Minibinder design against a Parabasalia VPS9 domain-containing protein

The starting design was an 82-residue helical minibinder that lay against a largely helical stretch of a VPS9 domain-containing protein from Parabasalia. All structures and binding outcomes described here were computed, not measured.

Target sequence, possibly a single domain: MEALQQLIRQKPELKPYFQEKVYPVLTNALEALLNEIEFRRLRVEDGEELPEIQPILFLAQYLMRNNPGPED

Starting binder: MKKEVKIAGLLLIQELLDDEDGIDEELIKIFEENEEDPLPVIYKVLYKYGTKKVKTLEEGKKIAKKIKRKLEKIIEEIIEDD

Structure prediction before any mutation:
């Protein structure tokens, strides 16, 4: 935590970059992950057998798919 | 500034995943292989940790909620430190 804060103080332009490009997409990815887990839970209650979940992989795939990056 | 964004991304992921070991040789290799946009560093670090399988949906939910809470704390602290 302190190292990240100190780096942002040295390079203040990092703050708006993360606020605009990273945090919204990451927040959406986490919400999508929680929704996917709930959806799978309902399917298991209906008697379906679902594979194991890889939460971190889900986040990474979501972020790659929804990268706001260069805004081309 | 691409290097600084990559370092910040690594620090962010380490905090979100509660990884105390810091930057290791594999993360340094990811830096060296990714000379383009800094955001792919965050994605590739998540892929490094993403092979962990969770046997129950409840464990997955706990992980997701923990990460979400840590992200909210980081956002709050970065805004306050302005």

Binder helix 1 covered the target's N-terminal region, including Leu4, Leu14 and Phe18. Helix 3 reached from target Tyr17 and Val22 to the target helix bearing Ile56, Ala60 and Met64. The following loop hydrogen-bonded to the backbone of target Ile53, and helix 4 ran along target Tyr23, Leu30 and Ile37. Below, residues belong to the binder unless marked as the target's. Each variant was built on the incumbent, the best design up to that point.

1. Leu46Tyr/Lys61Met/Leu71Pro/Ile74Phe was predicted to underperform the starting design by a wide margin. The variant could not be placed reliably, so its contacts were unknown. Leu71 had rested against target Tyr23, Leu26 and Leu30, and proline there probably disrupted helix 4. Tyrosine may also have crowded the space Leu46 had filled beside target Ile56 and Ala60.

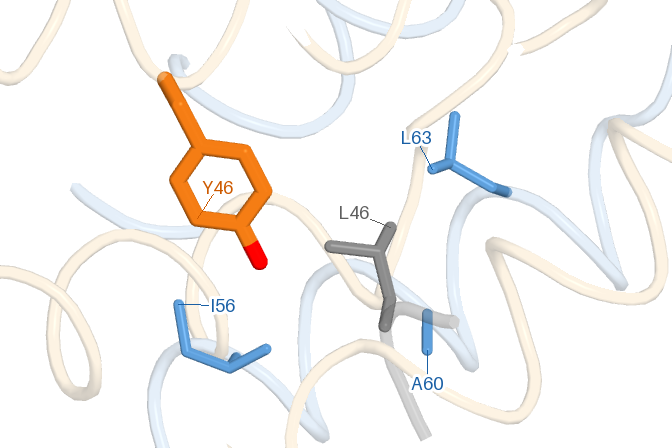
Leu46Tyr is overlaid on the earlier pose near target Ile56, Ala60 and Leu63, with the old side chain gray, the new one orange and target residues blue. Dashes in these pictures mark polar contacts in a single prediction; a bond that most other predictions lack is treated as absent in the text.

2. Leu39Ala/Tyr43Gln made the modelled binding worse. Ala39 lost leucine's hold on target Tyr17 and Val22. Gln43 only grazed target Ala60, whereas tyrosine had covered target Leu63 and Met64 and hydrogen-bonded to target Asn67. Both mutations removed nonpolar surface from helix 3, the likely cost.

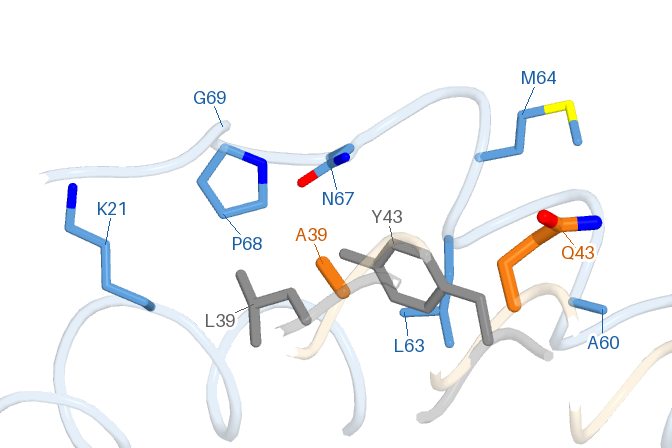
Leu39Ala and Tyr43Gln are shown near target Lys21, Ala60, Leu63, Met64 and Asn67.

3. Given Tyr49Phe/Asp82Asn, the binder was expected to bind about as well as before. Tyr49 had only brushed target Ile56, so there was little to lose. Asn82 reduced a salt bridge with target Lys15 to a faint contact, suggesting that this terminal charge pair mattered little. The starting design remained the incumbent.

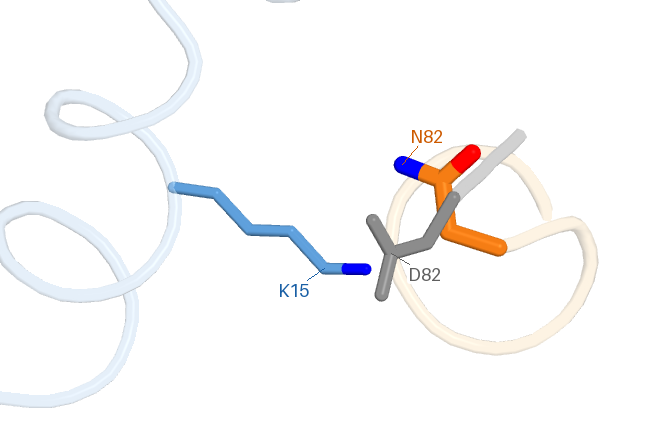
Asp82Asn is shown beside target Lys15.

4. Pro38Ile/Leu46Val/Val54Ile/Ile67Leu appeared to leave predicted affinity far lower. No dependable pose emerged, so contacts could not explain the drop. Leu46 had met target Ile56 and Ala60, Val54 target Ile53 and Pro55, and Ile67 target Leu30. Even conservative swaps may have spoiled those fits, or losing Pro38 may have altered the start of helix 3.

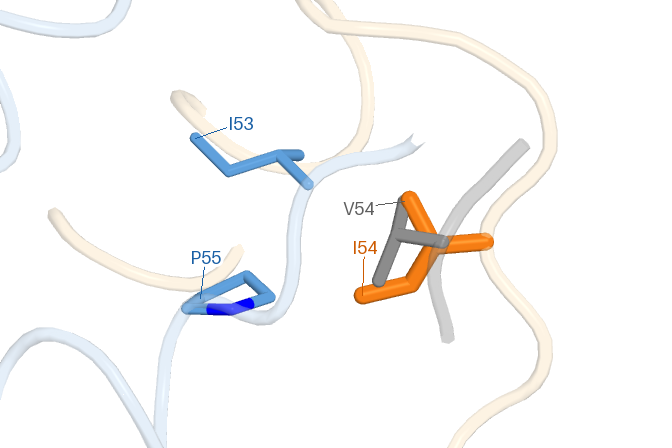
Val54Ile is overlaid on the earlier pose beside target Ile53 and Pro55.

5. Val54Lys/Lys55Asn outperformed the incumbent in the prediction. The backbone hydrogen bond to target Ile53 and the contact with target Pro55 both passed from position 54 to Asn55, while Lys54 lay along target Glu52 and Gln54. This shift may have suited the loop by bringing a positive charge near an acidic residue without sacrificing the backbone pairing. Both mutations were carried forward.

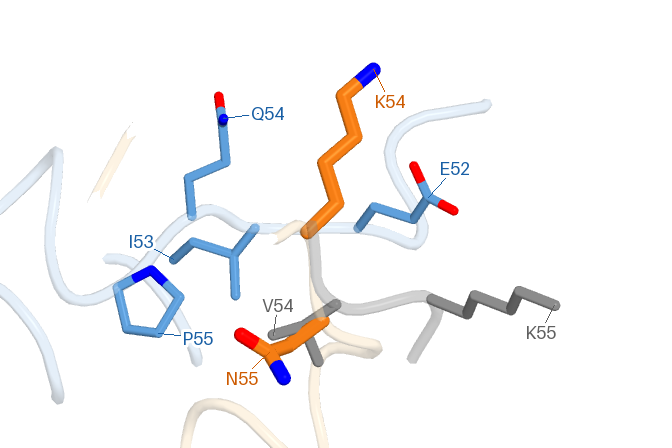
Val54Lys and Lys55Asn are shown with target Glu52, Ile53, Gln54 and Pro55.

6. Ala8Phe/Ala64Val made no real difference to computed binding. Phe8 reached beyond target Phe18 to the target's Leu4, Leu7, Ile8 and Leu14, and Val64 added target Leu30. However, Glu4 lost target Leu14 and Val5 lost target Phe18, so the added bulk may simply have traded one contact for another. Neither mutation was kept.

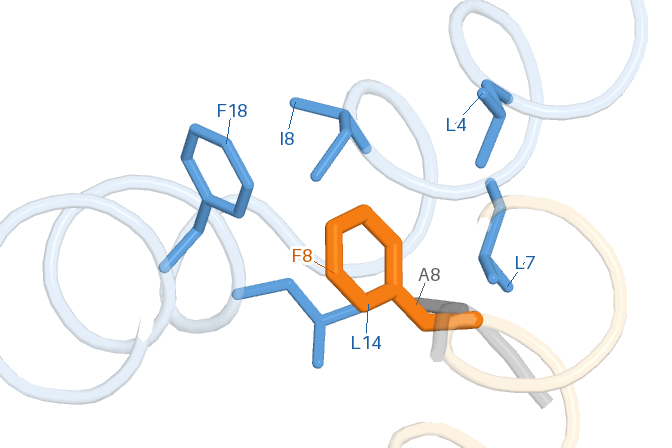
Ala8Phe is shown among target Leu4, Leu7, Ile8, Leu14 and Phe18.

7. With Leu39Phe/Ala64Tyr, the binder was expected to bind much like the incumbent. Phe39 kept target Val22 but exchanged target Tyr17 for the target's Leu63, Asn67 and Pro68. Tyr64 added target Leu30 to alanine's contacts with target Leu33 and Leu34. Both sites apparently had room for a ring, but the pair brought no net gain and was dropped.

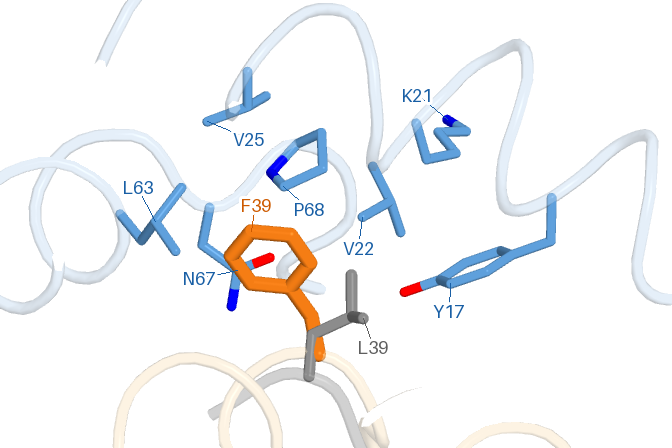
Leu39Phe is shown with target Tyr17, Val22, Leu63, Asn67 and Pro68.

8. Leu12Gln/Thr56Ser/Lys61Glu/Ile78Val seemed to leave modelled affinity higher. Gln12 stayed against target Phe18 and Tyr23, gained a hydrogen bond to that tyrosine and reached target Leu4. Glu61 kept target Ile37 and formed a salt bridge with target Arg41, where lysine had offered a like charge. Val78 kept target Leu4 and exchanged target Ile8 for the target's Met1 and Gln5, while position 56 stayed peripheral. The new polar pairings were a plausible cause, though no mutation was tested alone. All four were carried forward.

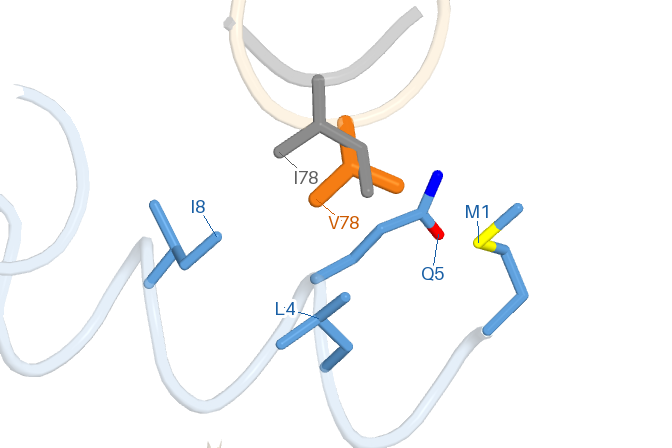
Ile78Val is shown with target Met1, Leu4, Gln5 and Ile8.

9. Lys68Arg/Asp82Asn was predicted to outperform the incumbent. Like lysine, Arg68 leaned on target Leu30 and paired with target Glu31, while Asn82 replaced the salt bridge to target Lys15 with a hydrogen bond. Arginine's broader charged group may have engaged the glutamate better, but the similar contacts did not settle the cause. Both mutations were kept.

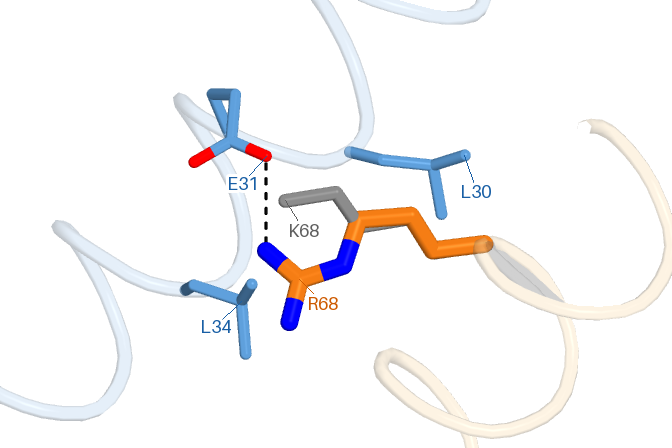
Lys68Arg is shown with target Leu30, Glu31 and Leu34.

10. Met1Phe/Leu11Val/Asp37Thr/Tyr43Ile made predicted binding far worse. Phe1 met target Lys11 instead of the target's Glu13, Leu14 and Tyr17, and Thr37 hydrogen-bonded to target Tyr17 instead of target Asn67. Val11 and Ile43 retained their partners with smaller side chains. Glu4 and Val5 also lost contacts, suggesting that the start of helix 1 had become less well seated.

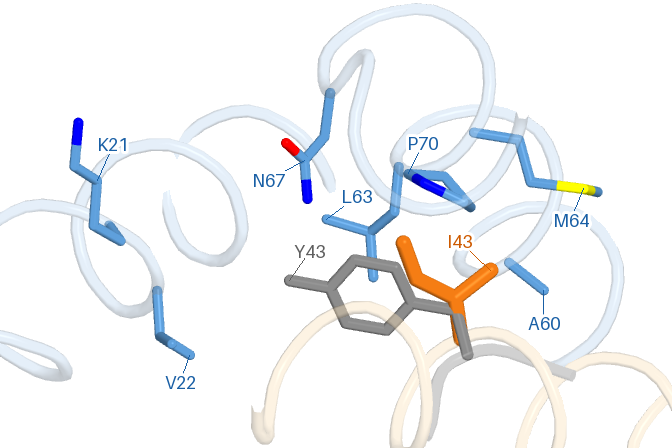
Tyr43Ile is shown near target Ala60, Leu63, Met64 and Asn67.

11. Given Asp37Pro/Leu39Met, the binder was expected to bind less well. Proline could not supply aspartate's hydrogen bond to target Asn67 and only skimmed target Pro70. Met39 held target Tyr17 and Val22 but lost target Lys21 and Asn67. Together they probably loosened this edge of the interface.

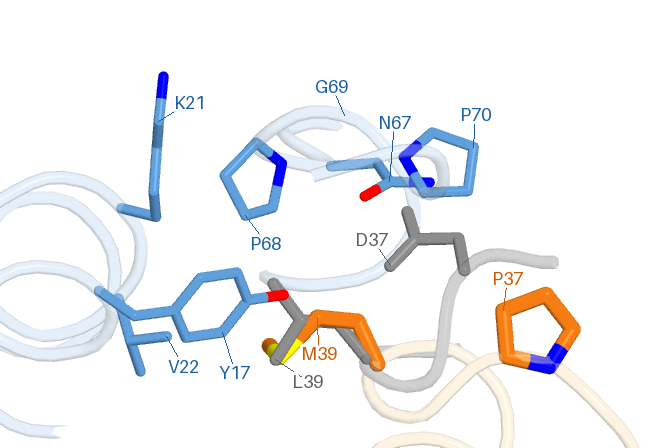
Asp37Pro and Leu39Met are shown with target Tyr17, Lys21, Val22, Asn67 and Pro70.

12. Leu39Met/Pro40Val appeared to lower the computed affinity. Met39 again lost target Lys21 and Asn67, while position 40 remained marginal to the interface. Asp37, although unchanged, lost its hydrogen bond to target Asn67, hinting that leucine helped to position its neighbor.

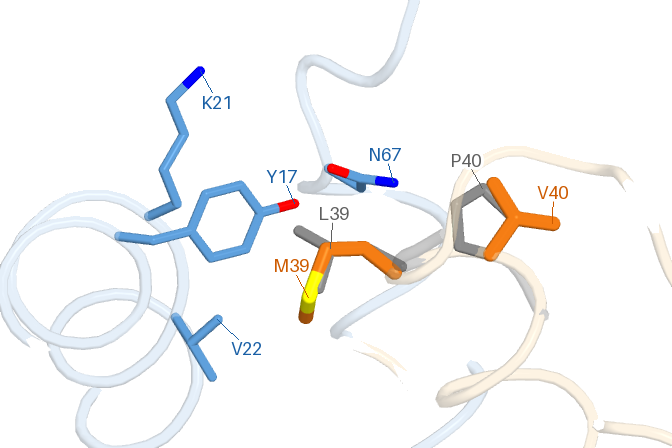
Leu39Met and Pro40Val are shown with target Tyr17, Lys21, Val22 and Asn67.

13. Ile67Tyr/Val78Tyr fell far short of the incumbent in the prediction. Tyr67 kept target Leu30 but exchanged target Leu59 for target Leu26. Tyr78 left target Leu4 for the target's polar Lys15 and Gln19, and Thr51 lost its backbone hydrogen bond with target Gln54. One or both rings were probably too large for this face of helix 4.

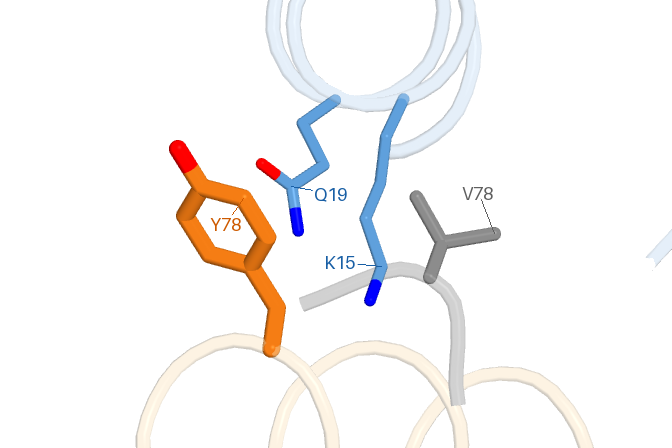
Val78Tyr is shown near target Lys15 and Gln19, with the old binder overlaid on the new pose.

14. Leu39Met/Glu58Asp made the modelled binding far worse. Met39 showed the same losses as before, and Asp37 again released target Asn67. Asp58 formed a salt bridge with target Arg41 where glutamate had made no lasting contact, but Lys54 lost its salt bridge and Leu57 its contact with target Glu52. The new pairing may have pulled the adjoining loop out of place.

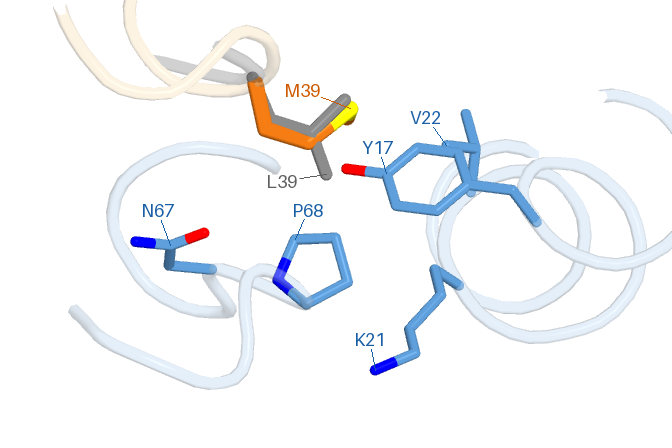
Leu39Met is shown with target Tyr17, Lys21, Val22, Asn67 and Pro68.

15. With Leu57Met/Lys65Leu, weaker binding was expected. Met57 kept most of leucine's partners but exchanged target Arg41 for target Leu50, and Leu65 touched target Leu34 just as lysine had. The salt bridge from Lys54 to target Glu52 disappeared again, which may have contributed.

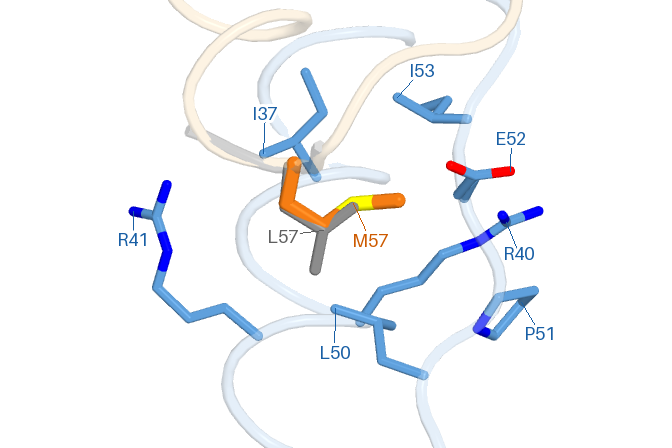
Leu57Met is shown among target Ile37, Arg40, Arg41, Leu50 and Ile53.

16. Val5Ala/Lys54Gly/Arg68Lys/Val78Ile seemed to leave predicted affinity much lower. Ala5 scarcely reached the patch of target Leu14, Tyr17 and Phe18 that valine had covered. Gly54 lost the salt bridge to target Glu52, and Lys68 the one to target Glu31. Ile78 added target Ile8 and Lys15, evidently without making up for those losses.

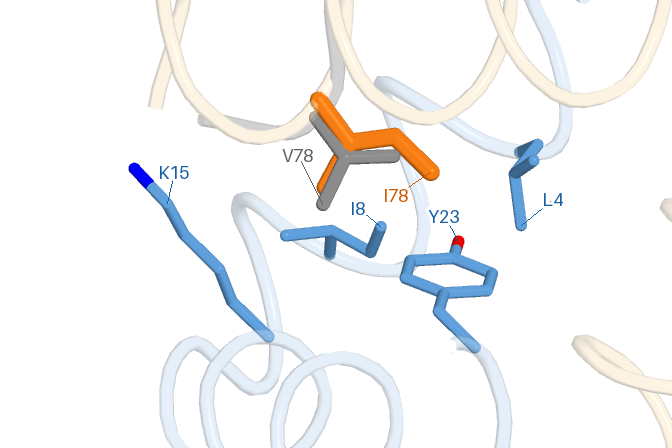
Val78Ile is shown with target Leu4, Ile8, Lys15 and Tyr23.

17. Val5Ala/Val78Ile was predicted to underperform the incumbent heavily, even with Lys54 and Arg68 retained. Ala5 again withdrew from its hydrophobic patch, and Asp37 lost target Asn67 and Pro70, although Ile78 gained contacts. Since isoleucine had occupied position 78 in earlier incumbents, Val5Ala was the likelier cause, but it was not isolated.

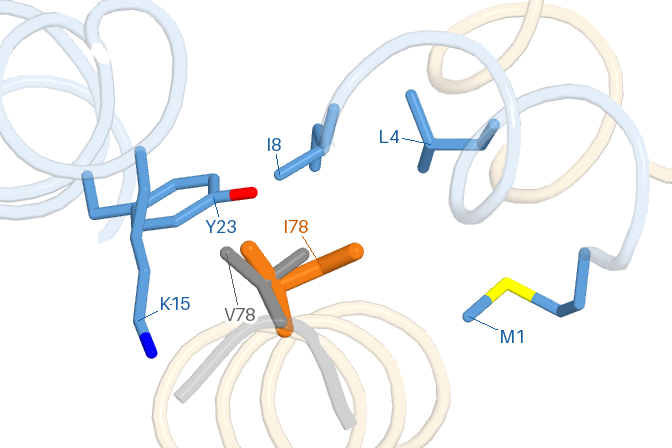
Val78Ile is shown with target Met1, Leu4, Ile8, Lys15 and Tyr23.

The best design overall was variant 9, which carried Leu12Gln/Val54Lys/Lys55Asn/Thr56Ser/Lys61Glu/Lys68Arg/Ile78Val/Asp82Asn. It was predicted to bind far better than the starting design, with a confidently modelled interface.

Final binder: MKKEVKIAGLLQIQELLDDEDGIDEELIKIFEENEEDPLPVIYKVLYKYGTKKKNSLEEGEKIAKKIRRKLEKIIEEVIEDN

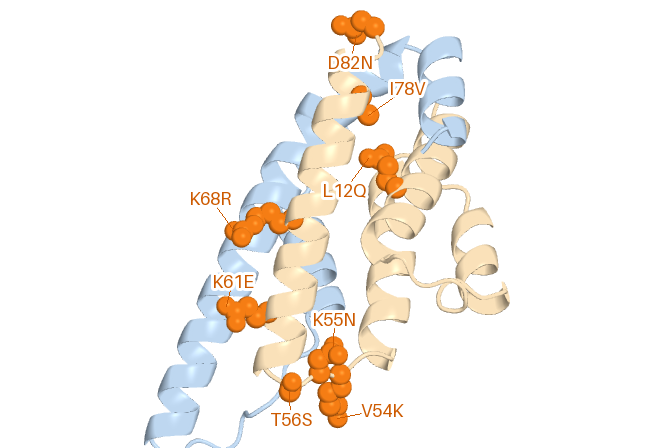
The whole final complex is shown with the target pale blue, the binder pale orange and side chains that differ from the start as orange spheres.

Against this target, the predictions favored a hydrophobic face built mostly from medium-sized aliphatic side chains. Val5 sat on target Leu14, Tyr17 and Phe18, Leu39 on target Tyr17 and Val22, and Leu46 on target Ile56 and Ala60. Leu57, Ile67, Leu71 and Val78 continued that face along helix 4, while the rings of Tyr43 and Tyr47 covered the area around target Met64.

Around this face they favored matched polar partners: Lys54, Glu61 and Arg68 opposite target Glu52, Arg41 and Glu31, hydrogen bonds from Gln12 to target Tyr23 and from Asp37 to target Asn67, and a loop backbone paired with target Ile53. Added bulk at positions 8 and 64 brought no net benefit. The disfavored variants included those with alanine at 5, alanine or methionine at 39, replacements for Tyr43 or Leu46, tyrosines at 67 and 78, or proline within helix 4. Because every variant combined mutations, these preferences for individual positions remained inferences.